# Fitting a minibinder to an archaeal CARDB domain

A methionine, with its long, flexible, oily side chain, sits in a loop of our target, a CARDB domain-containing protein from Archaeoglobus veneficus. Together with a nearby helix and several strands, it formed the site for an 86-residue minibinder.

Target sequence: MENLQLIAESIRFSNPVPSPGEKVRIEAKISNADEEPCSFVAVFYWAPEIIMSPQQAAMYATPEYEIHRQDVELRGRESISISFEWEAKEGFKCVFFYAK

Starting binder: NPALERIFDRIREASPDLRFLSAERYEGNRLVVRLRREDSGNPATLTLTLTAEGYVQVTLTERYDGELWVFGTYTAAKVTLEEFNQ

Predicted complex (target, then binder):
């Protein structure tokens, strides 16, 4: 397996109960636990239901629910915080992301 | 604590194939639970963090097919620090 040893700490929300249309700052910290440098794309989505698996996420990992993406380059053992603002959608329950 | 029990019930309903292995508390405001998916054996980490505003943020991190997946959610109901810790 050539895949990177990425570690995510958490997804944090500036306001975990936003009104629709309210701007919410979202922050995720990603670390490269490997000695080798890496490049990946972090893609963030929202969902109107609680999602706890990639299989459940498949319904929402689409352009309609995409909220942010960012190309990332990390050196060995380096960490980055990805932070952005998002206008909360009605029915919002979950934000998820993956790094590929 | 009914709020925490409700959170765990929702997680169990949403992902019944996750088996709870162990739990460890940190700093009085964070509960880290180690999990494993029954079919694949994939390890996963569930983190419950009490915010200063009294909300519980829930994050599940799982490595699946070499990709990192992180799912974040929260509770609408406030939980006191005492309730969070028992």
């Amino acid at each position: 397996m050539e895949n990177l040893q990425l570690i995510a700490e958490s997804i944090r929300f500036s306001n975990p109960v936003p009104s629709p249309g309210e701007k919410v700052r979202i922050e995720a910290k990603i670390s490269n636990a490997d000695e080798e440098p890496c490049s990946f794309v972090a893609v963030f989505y929202w969902a109107p239901e609680i999602i706890m698996s990639p299989q459940q996420a498949a319904m929402y990992a689409t352009p309609e629910y995409e909220i942010h993406r960012q190309d990332v380059e990390l050196r060995g053992r380096e960490s980055i915080s990805i932070s952005f603002e998002w206008e909360a959608k009605e029915g919002f329950k979950c934000v998820f992301f993956y790094a590929k | 604590n009914p709020a925490l029990e409700r959170i765990f019930d929702r997680i169990r309903e949403a992902s019944p194939d996750l088996r709870f292995l162990s739990a460890e508390r940190y700093e009085g405001n964070r509960l880290v639970v180690r999990l494993r998916r029954e079919d694949s054996g994939n390890p996963a980490t569930l983190t419950l963090t009490l915010t200063a505003e009294g909300y519980v943020q829930v994050t599940l991190t799982e490595r699946y097919d070499g990709e990192l997946w992180v799912f974040g959610t929260y509770t609408a109901a406030k939980v006191t620090l005492e309730e969070f810790n028992q």

All structures and binding outcomes here were computed, and none was measured in an experiment.

In the starting model, the binder's fifth strand paired backbone to backbone with the target's Val95, Phe97 and Ala99, while side chains from the binder's first helix and several strands gathered around that methionine, Met52. Each mutant was made from the running best, initially the starting binder. Throughout, edited residues belong to the binder, and the residues they touch belong to the target.

## 1. Isoleucine at 59

The first edit put isoleucine in place of Thr59, a fourth-strand residue resting on the target's Ser10. It probably impaired binding, according to the prediction. Ile59 kept Ser10 and added Ile11, but the binder's Trp69 lost Pro54, so the local gain may have cost some fit elsewhere.

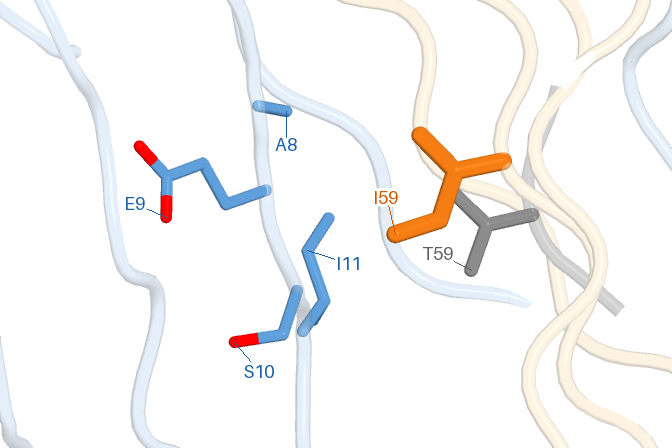
Isoleucine (orange) in place of Thr59 (gray), with target residues Ala8 to Ile11 in blue. Only one of the repeated predictions is pictured each time, with dashes for its possible hydrogen bonds; some don't hold up in repeat predictions, and the text doesn't count them.

## 2. Aspartate at 60

Aspartate went in place of Leu60, which lay against Met52 from the fourth strand. With this edit, predicted binding came out weaker than for the running best. Asp60 made no lasting contact, and the binder's Ala14 also lost Met52. A short, charged side chain was probably a poor partner for methionine.

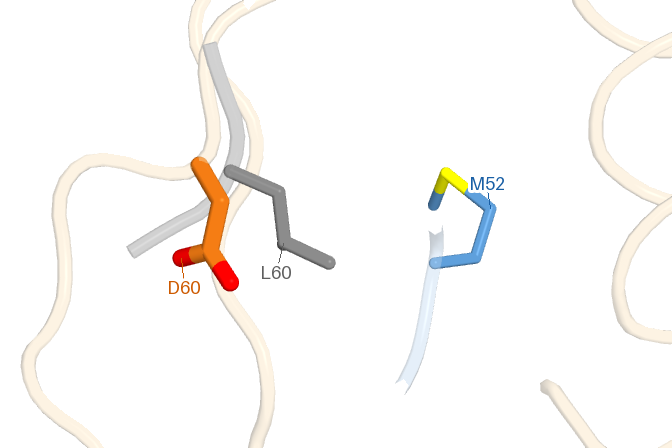
Aspartate in place of Leu60, beside the target's Met52.

## 3. Positions 10, 15 and 74

Methionines replaced Arg10 in the first helix and Ser15 in a loop, which only grazed the region around Met52, and tryptophan replaced Tyr74, a fifth-strand contact for Pro16. The computed verdict was a loss. Met15 settled against Met52 and Ser53, while Trp74 traded Pro16 for Cys94. That trade may have hurt, though it was not tested alone.

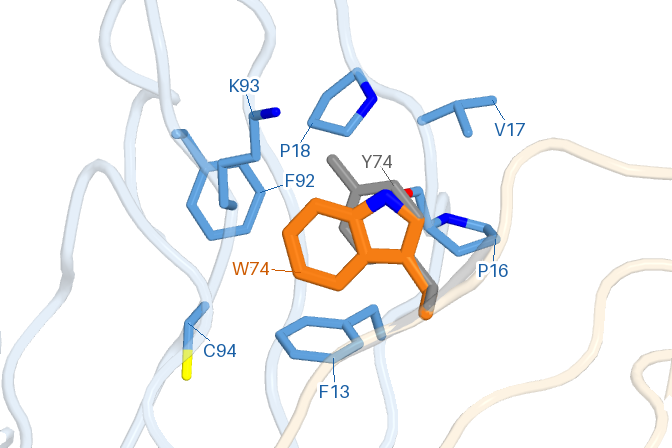
Tryptophan in place of Tyr74, with target residues including Pro16 and Cys94.

## 4. Positions 18, 60 and 66

This mutant had methionine in place of first-strand Leu18, which had no stable contact, and isoleucines in place of Leu60, on Met52, and Gly66, a loop residue brushing Met1. Introducing them gave much looser predicted binding. The binder could not be placed reliably on the target, leaving no contacts to explain why.

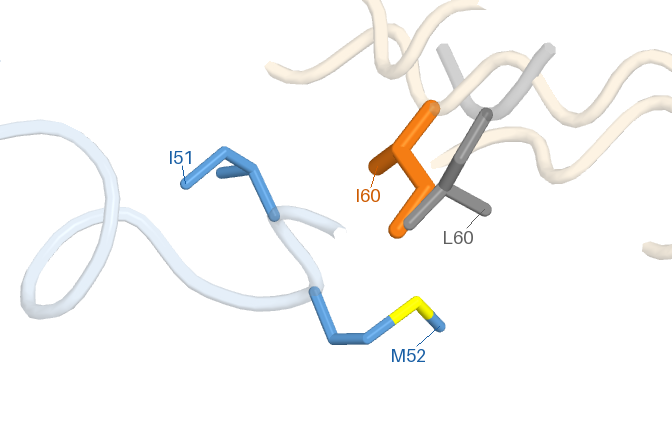
Isoleucine in place of Leu60, near the target's Ile51 and Met52.

## 5. Positions 66, 70 and 71

Isoleucine again replaced Gly66, now with isoleucine in place of Val70 and tyrosine in place of Phe71. On the fifth strand, Val70 had touched Ala8, Ile11 and Phe97, while Phe71 nestled among Ile51 to Pro54 and Phe96. The predicted effect was strongly unfavorable, and no trustworthy arrangement emerged. Crowding along the paired strand was one possible cause, and losing the flexible glycine another.

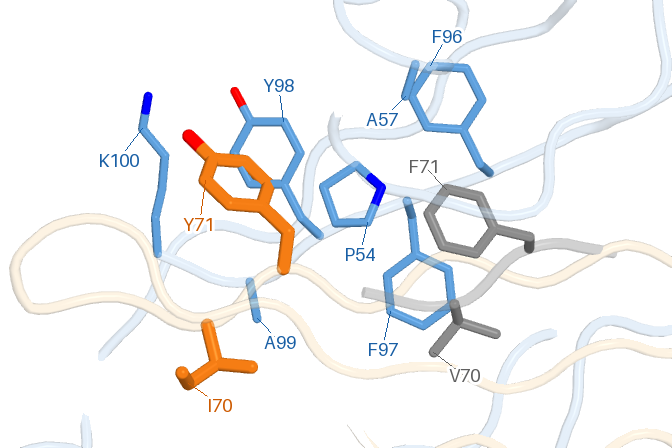
Tyrosine in place of Phe71 and isoleucine in place of Val70, laid onto the earlier design's pose near the target's Pro54, Phe96 and Phe97.

## 6. Arginine at 74

Arginine went in place of Tyr74, which leaned on Pro16. This variant gained predicted affinity and became the running best. Arg74 hydrogen-bonded to the backbones of Pro16 and Phe92, lay against Phe92 and Lys93, and paired its own backbone with Lys93. Its long reach and several hydrogen-bond donors likely suited these backbone carbonyls better than an aromatic ring did.

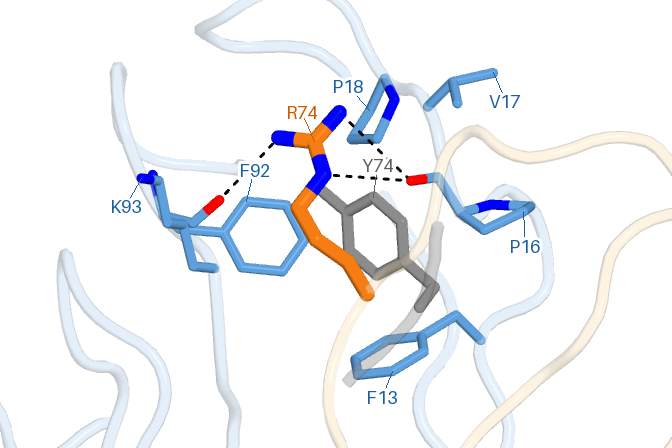
Arginine in place of Tyr74, among the target's Pro16, Phe92 and Lys93.

## 7. Positions 10, 37 and 73

Glutamates replaced Arg10, which skimmed Ile50, and second-strand Arg37, which hydrogen-bonded to Met52's backbone and touched Ser53. Alanine replaced Thr73, a fifth-strand contact for Ile50. The edits probably impaired binding, as modelled. Ala73 kept Ile50, but Glu37 held neither former partner. Glutamate cannot donate arginine's hydrogen bond, which plausibly contributed.

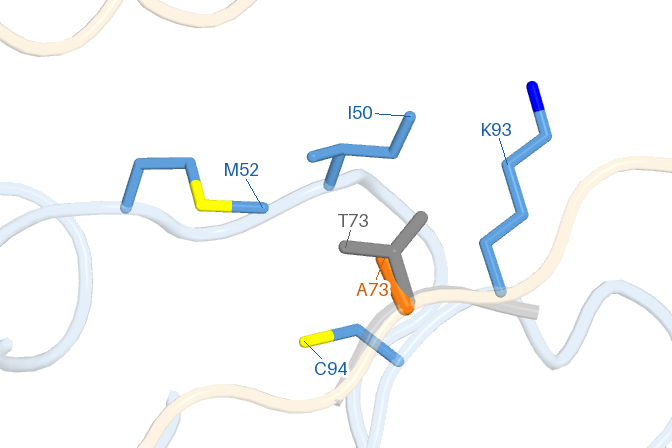
Alanine in place of Thr73, near the target's Ile50, Met52 and Lys93.

## 8. Positions 14, 67 and 68

Glutamate replaced the helix residue Ala14, which touched Ile50 and bonded through its backbone to Gln56. On the fifth strand, arginine replaced Glu67, lightly touching Tyr98 to Lys100, and phenylalanine replaced Leu68, which met Leu6 and paired with Ala99. Computed binding came out far weaker than for the running best. Glu14 shifted to Met52, Arg67 made only glancing contacts, and Phe68 lost both Leu6 and the backbone bond, suggesting that the strand pairing had frayed.

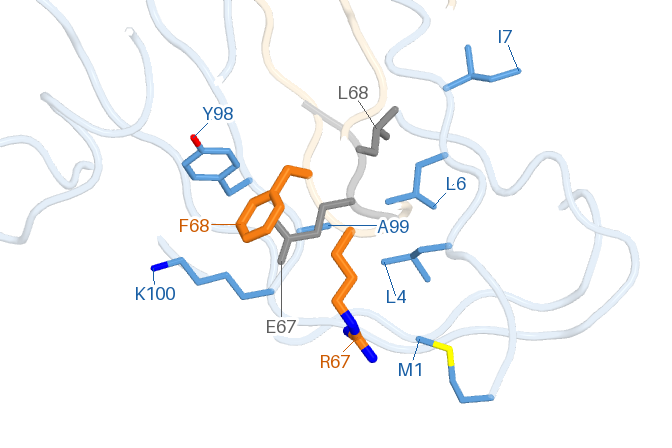
Phenylalanine in place of Leu68 and arginine in place of Glu67, near the target's Leu6, Ala99 and Lys100.

## 9. Alanines at 60, 66 and 72

Alanines went in place of Leu60, on Met52, and of Gly66 and Gly72, whose backbones bonded to Asn3 and Val95 respectively. The predicted verdict was a large loss. Ala60 still reached Met52, but both backbone bonds vanished, and the binder's Arg63 let go of Leu4 and Leu6. Disturbed backbone pairing seemed the likeliest cause.

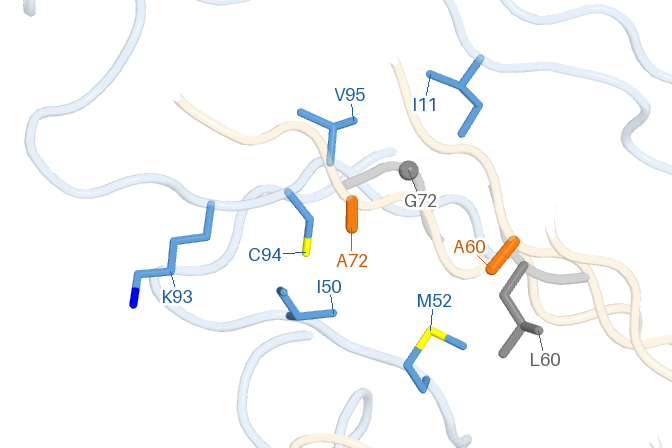
Alanines in place of Gly72 and Leu60, with target residues including Met52 and Val95.

## 10. Positions 57, 61 and 67

On the fourth strand, glutamate replaced Gln57, which bonded to Phe13's backbone, and valine replaced Thr61, which grazed Ala8. Glutamine replaced Glu67, still hovering by Tyr98 to Lys100. These edits gave much tighter predicted binding, and all three were carried forward.

Glu57 kept the bond and added Arg12, Val61 settled onto Ala8, and Gln67 onto Lys100. An acid beside arginine and a nonpolar group beside alanine both made chemical sense, but no single edit could take the credit.

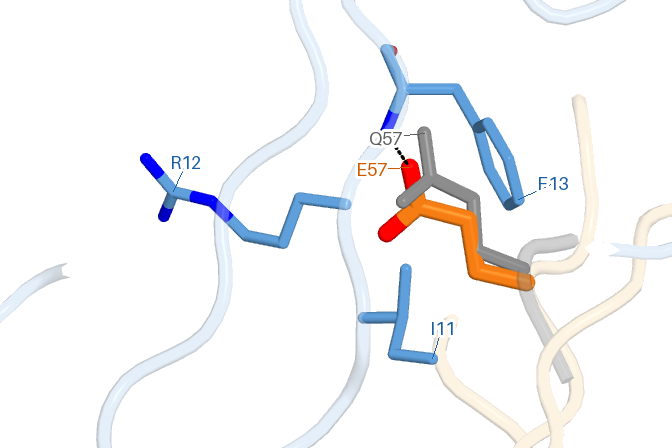
Glutamate in place of Gln57, beside the target's Ile11, Arg12 and Phe13.

## 11. Tryptophan at 71

Tryptophan went in place of Phe71, which sat between the stretch from Ile51 to Pro54 and Phe96. The computed effect was strongly unfavorable. No dependable placement of the binder remained, suggesting that this hollow had room for one ring but not two.

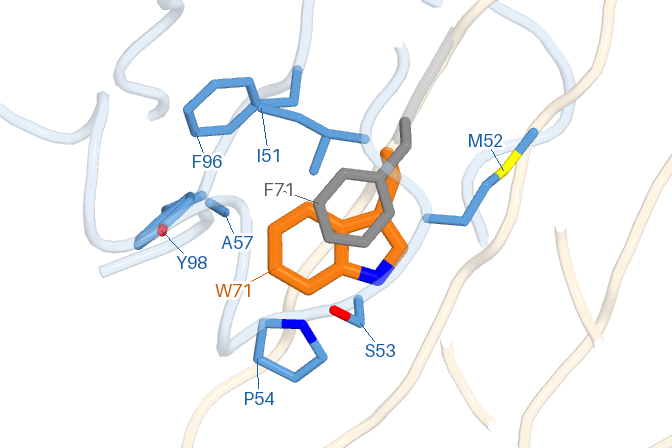
Tryptophan in place of Phe71, among target residues including Met52, Pro54 and Phe96.

## 12. Positions 70, 71 and 74

Leucine replaced Val70, the partner of Ala8, Ile11 and Phe97; asparagine replaced Phe71 in its hollow; and alanine replaced Arg74, then touching Phe13, Pro16, Phe92 and Lys93. The variant lost much of its predicted affinity. Leu70 now met Ile51 and Ser53, Asn71 met Ala8 and Phe97, and Ala74 met Ile50. Positions 70 and 71 had roughly swapped partners, as though the strand had turned over.

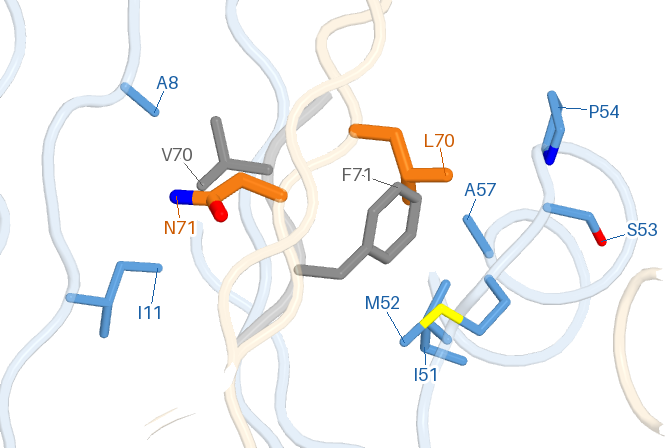
Asparagine in place of Phe71 and leucine in place of Val70, near the target's Ala8, Ile51 and Ser53.

## 13. Isoleucine at 67

Isoleucine went in place of Gln67, which lay along Lys100. The prediction was that this probably impaired binding severely. Ile67 turned to Tyr98 instead. A longer, polar side chain may have suited the lysine better, but the contacts did not explain so large a drop.

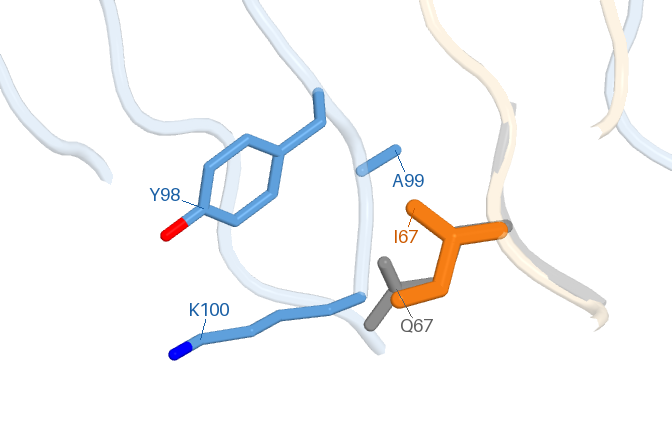
Isoleucine in place of Gln67, beside the target's Tyr98, Ala99 and Lys100.

## 14. Positions 64, 68 and 76

Arginine replaced fourth-strand Tyr64, on Pro54 and Gln55; valine replaced Leu68, on Leu6; and leucine replaced Ala76, a loop residue just reaching Val17. Modelled binding came out far weaker than for the running best. Arg64 kept only Pro54, Val68 retained leucine's contacts, and Leu76 brushed Ile50. The binder's Ile11 also lost Met52, but no change clearly accounted for the result.

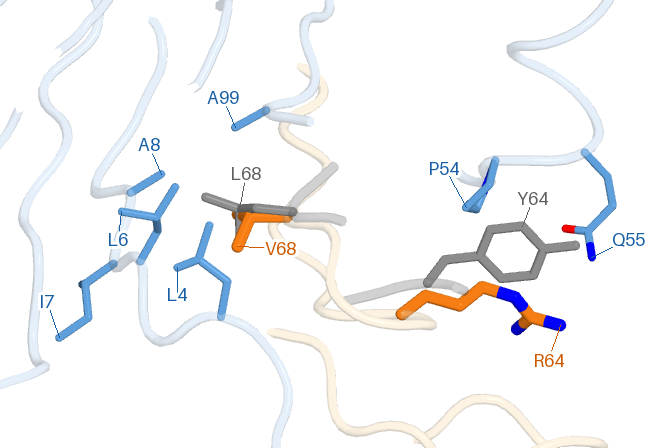
Valine in place of Leu68 and arginine in place of Tyr64, near the target's Leu6, Pro54 and Gln55.

## 15. Positions 10, 14 and 68

Valine again replaced Leu68, this time with tyrosine in place of Arg10, near Ile50, and phenylalanine in place of Ala14, which touched Ile50, Met52 and Gln56. The computed verdict was a heavy loss. Tyr10 gained a hold on Ile50, but Phe14 touched only Gln56, Val68 lost Leu6, and the binder's Ile11 and Ser15 stopped packing against Met52. The bulky rings may have displaced the helix.

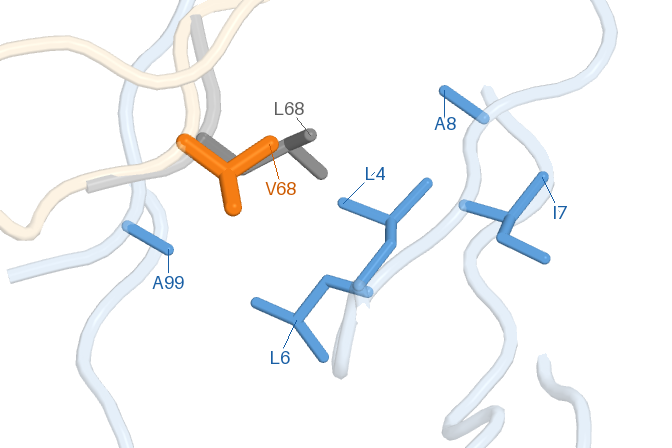
Valine in place of Leu68, near the target's Leu6, Ala8 and Ala99.

## 16. Phenylalanine at 73

Phenylalanine went in place of Thr73, which hydrogen-bonded to Lys93's backbone. Introducing it loosened predicted binding. Phe73 reached Ile50, Met52 and Cys94, but the bond disappeared, as did the one from the binder's Arg74 to Pro16. The extra nonpolar contact apparently did not repay those losses.

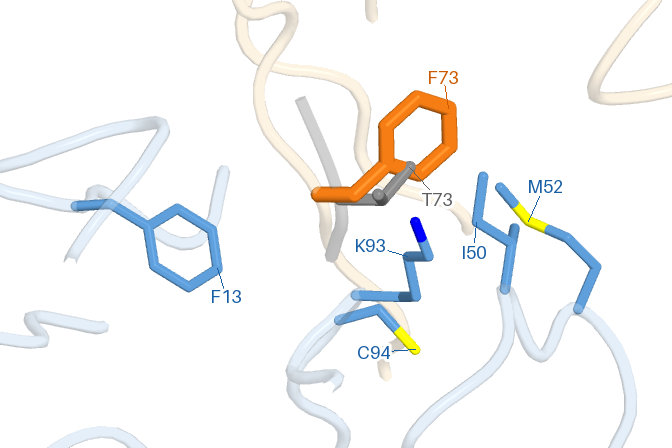
Phenylalanine in place of Thr73, among the target's Ile50, Met52, Lys93 and Cys94.

## 17. Positions 14, 57 and 72

Histidine replaced Ala14, on Ile50, Met52 and Gln56; aspartate replaced Glu57, on Arg12 and Phe13; and serine replaced Gly72, paired with Val95. The predicted effect was strongly unfavorable. His14 lost the Gln56 bond, Asp57 held nothing consistently, and Ser72 left Val95 to bond with Ile11's backbone. Aspartate was perhaps too short, and serine's hydroxyl may have drawn the strand aside.

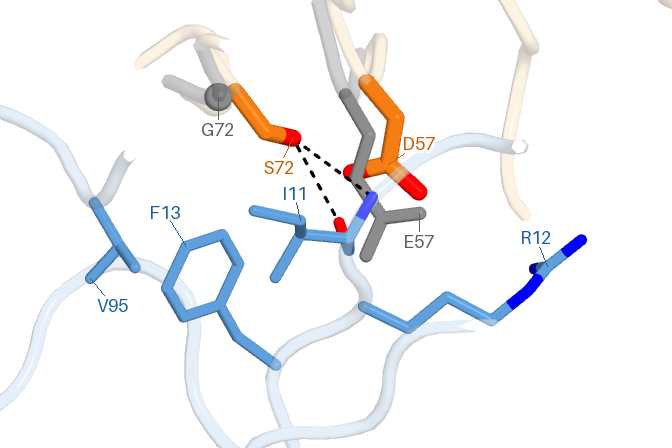
Serine in place of Gly72 and aspartate in place of Glu57, near the target's Ile11, Arg12, Phe13 and Val95.

## 18. Positions 55, 64 and 74

Threonine replaced fourth-strand Tyr55, which covered Pro16 and Val17; phenylalanine replaced Tyr64, on Pro54 and Gln55; and tyrosine returned in place of Arg74, bonded to Pro16 and Lys93. This variant lost a great deal of predicted affinity. Thr55 and Phe64 made no persistent contacts, and Tyr74 moved to Ile50 and Met52. Removing two holds on Pro16 may have let the binder slip.

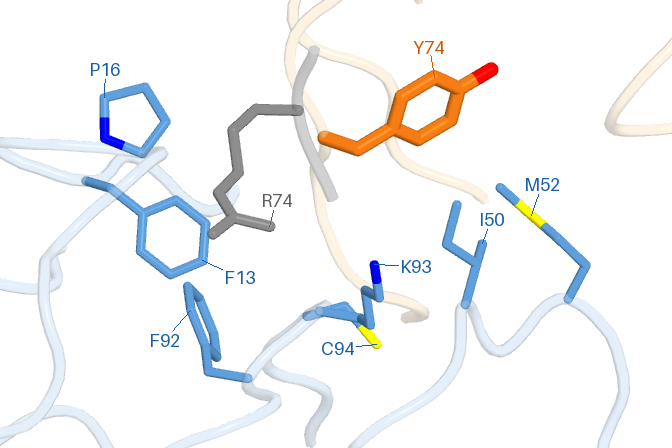
Tyrosine in place of Arg74, with target residues including Pro16, Ile50 and Met52.

## 19. Positions 1, 63 and 72

Glycine replaced Asn1, at the binder's tip and without a stable contact; lysine replaced fourth-strand Arg63, bonded to Leu6's backbone; and tyrosine replaced Gly72, paired with Val95. The edits probably improved binding, as computed, and were kept.

Gly1 stayed unengaged and Lys63 only skimmed Leu4 to Leu6, while Tyr72 preserved the Val95 bond and lay against Ile11 and Phe13. The ring was a plausible, though not isolated, source of the gain. Evidently this position had room for a side chain, so size alone could not explain the mutants carrying alanine or serine there.

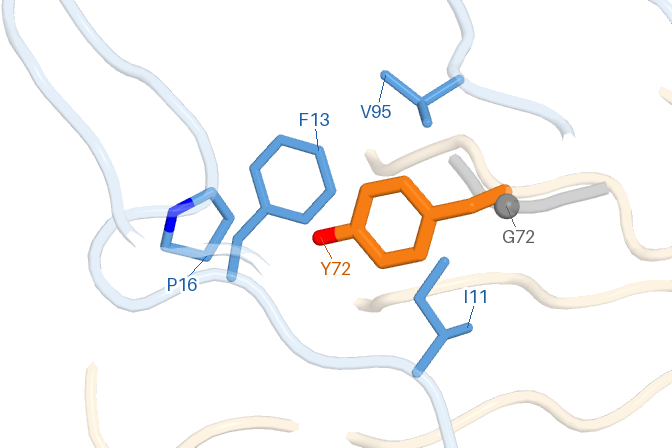
Tyrosine in place of Gly72, among the target's Ile11, Phe13, Pro16 and Val95.

## What this target wants from a binder

Mutant 19 was the best overall, with far better predicted binding than the start. It carried Arg74 from mutant 6; Glu57, Val61 and Gln67 from mutant 10; and its own Gly1, Lys63 and Tyr72.

Final binder: GPALERIFDRIREASPDLRFLSAERYEGNRLVVRLRREDSGNPATLTLTLTAEGYVEVTLVEKYDGQLWVFYTRTAAKVTLEEFNQ

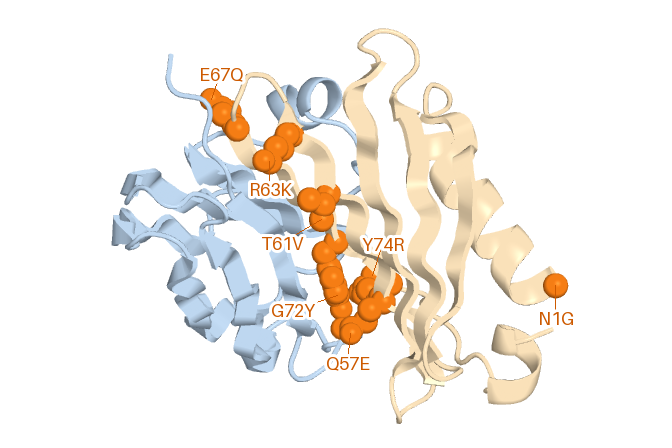
The final complex, with the target pale blue, the binder pale orange and side chains that differ from the start as orange spheres.

The predictions favored a paired strand, with the binder's Leu68, Val70 and Tyr72 bonded through their backbones to the target's Ala99, Phe97 and Val95. Between them, the binder's aromatic Trp69 and Phe71 covered the target's Pro54 and Phe96. Around the target's Met52, they favored a nonpolar Leu60, a small Ala14 and a hydrogen-bond donor, Arg37.

Near the target's Pro16, the preferred binder had an aromatic Tyr55 and a long, acidic Glu57, with Thr73 and Arg74 bonding to target backbone. Farther along, it set a small, nonpolar Val61 against the target's Ala8 and a polar Gln67 against its Lys100.

Single edits argued against isoleucine at binder positions 59 and 67, aspartate at 60, tryptophan at 71 and phenylalanine at 73. Combined edits cautioned, less firmly, against bulk at 14, an acid at 37 and replacing Gly66, Leu68 or Val70. Overall, the predictions tended to favor added packing where the strand pairing and the grip around Met52 survived.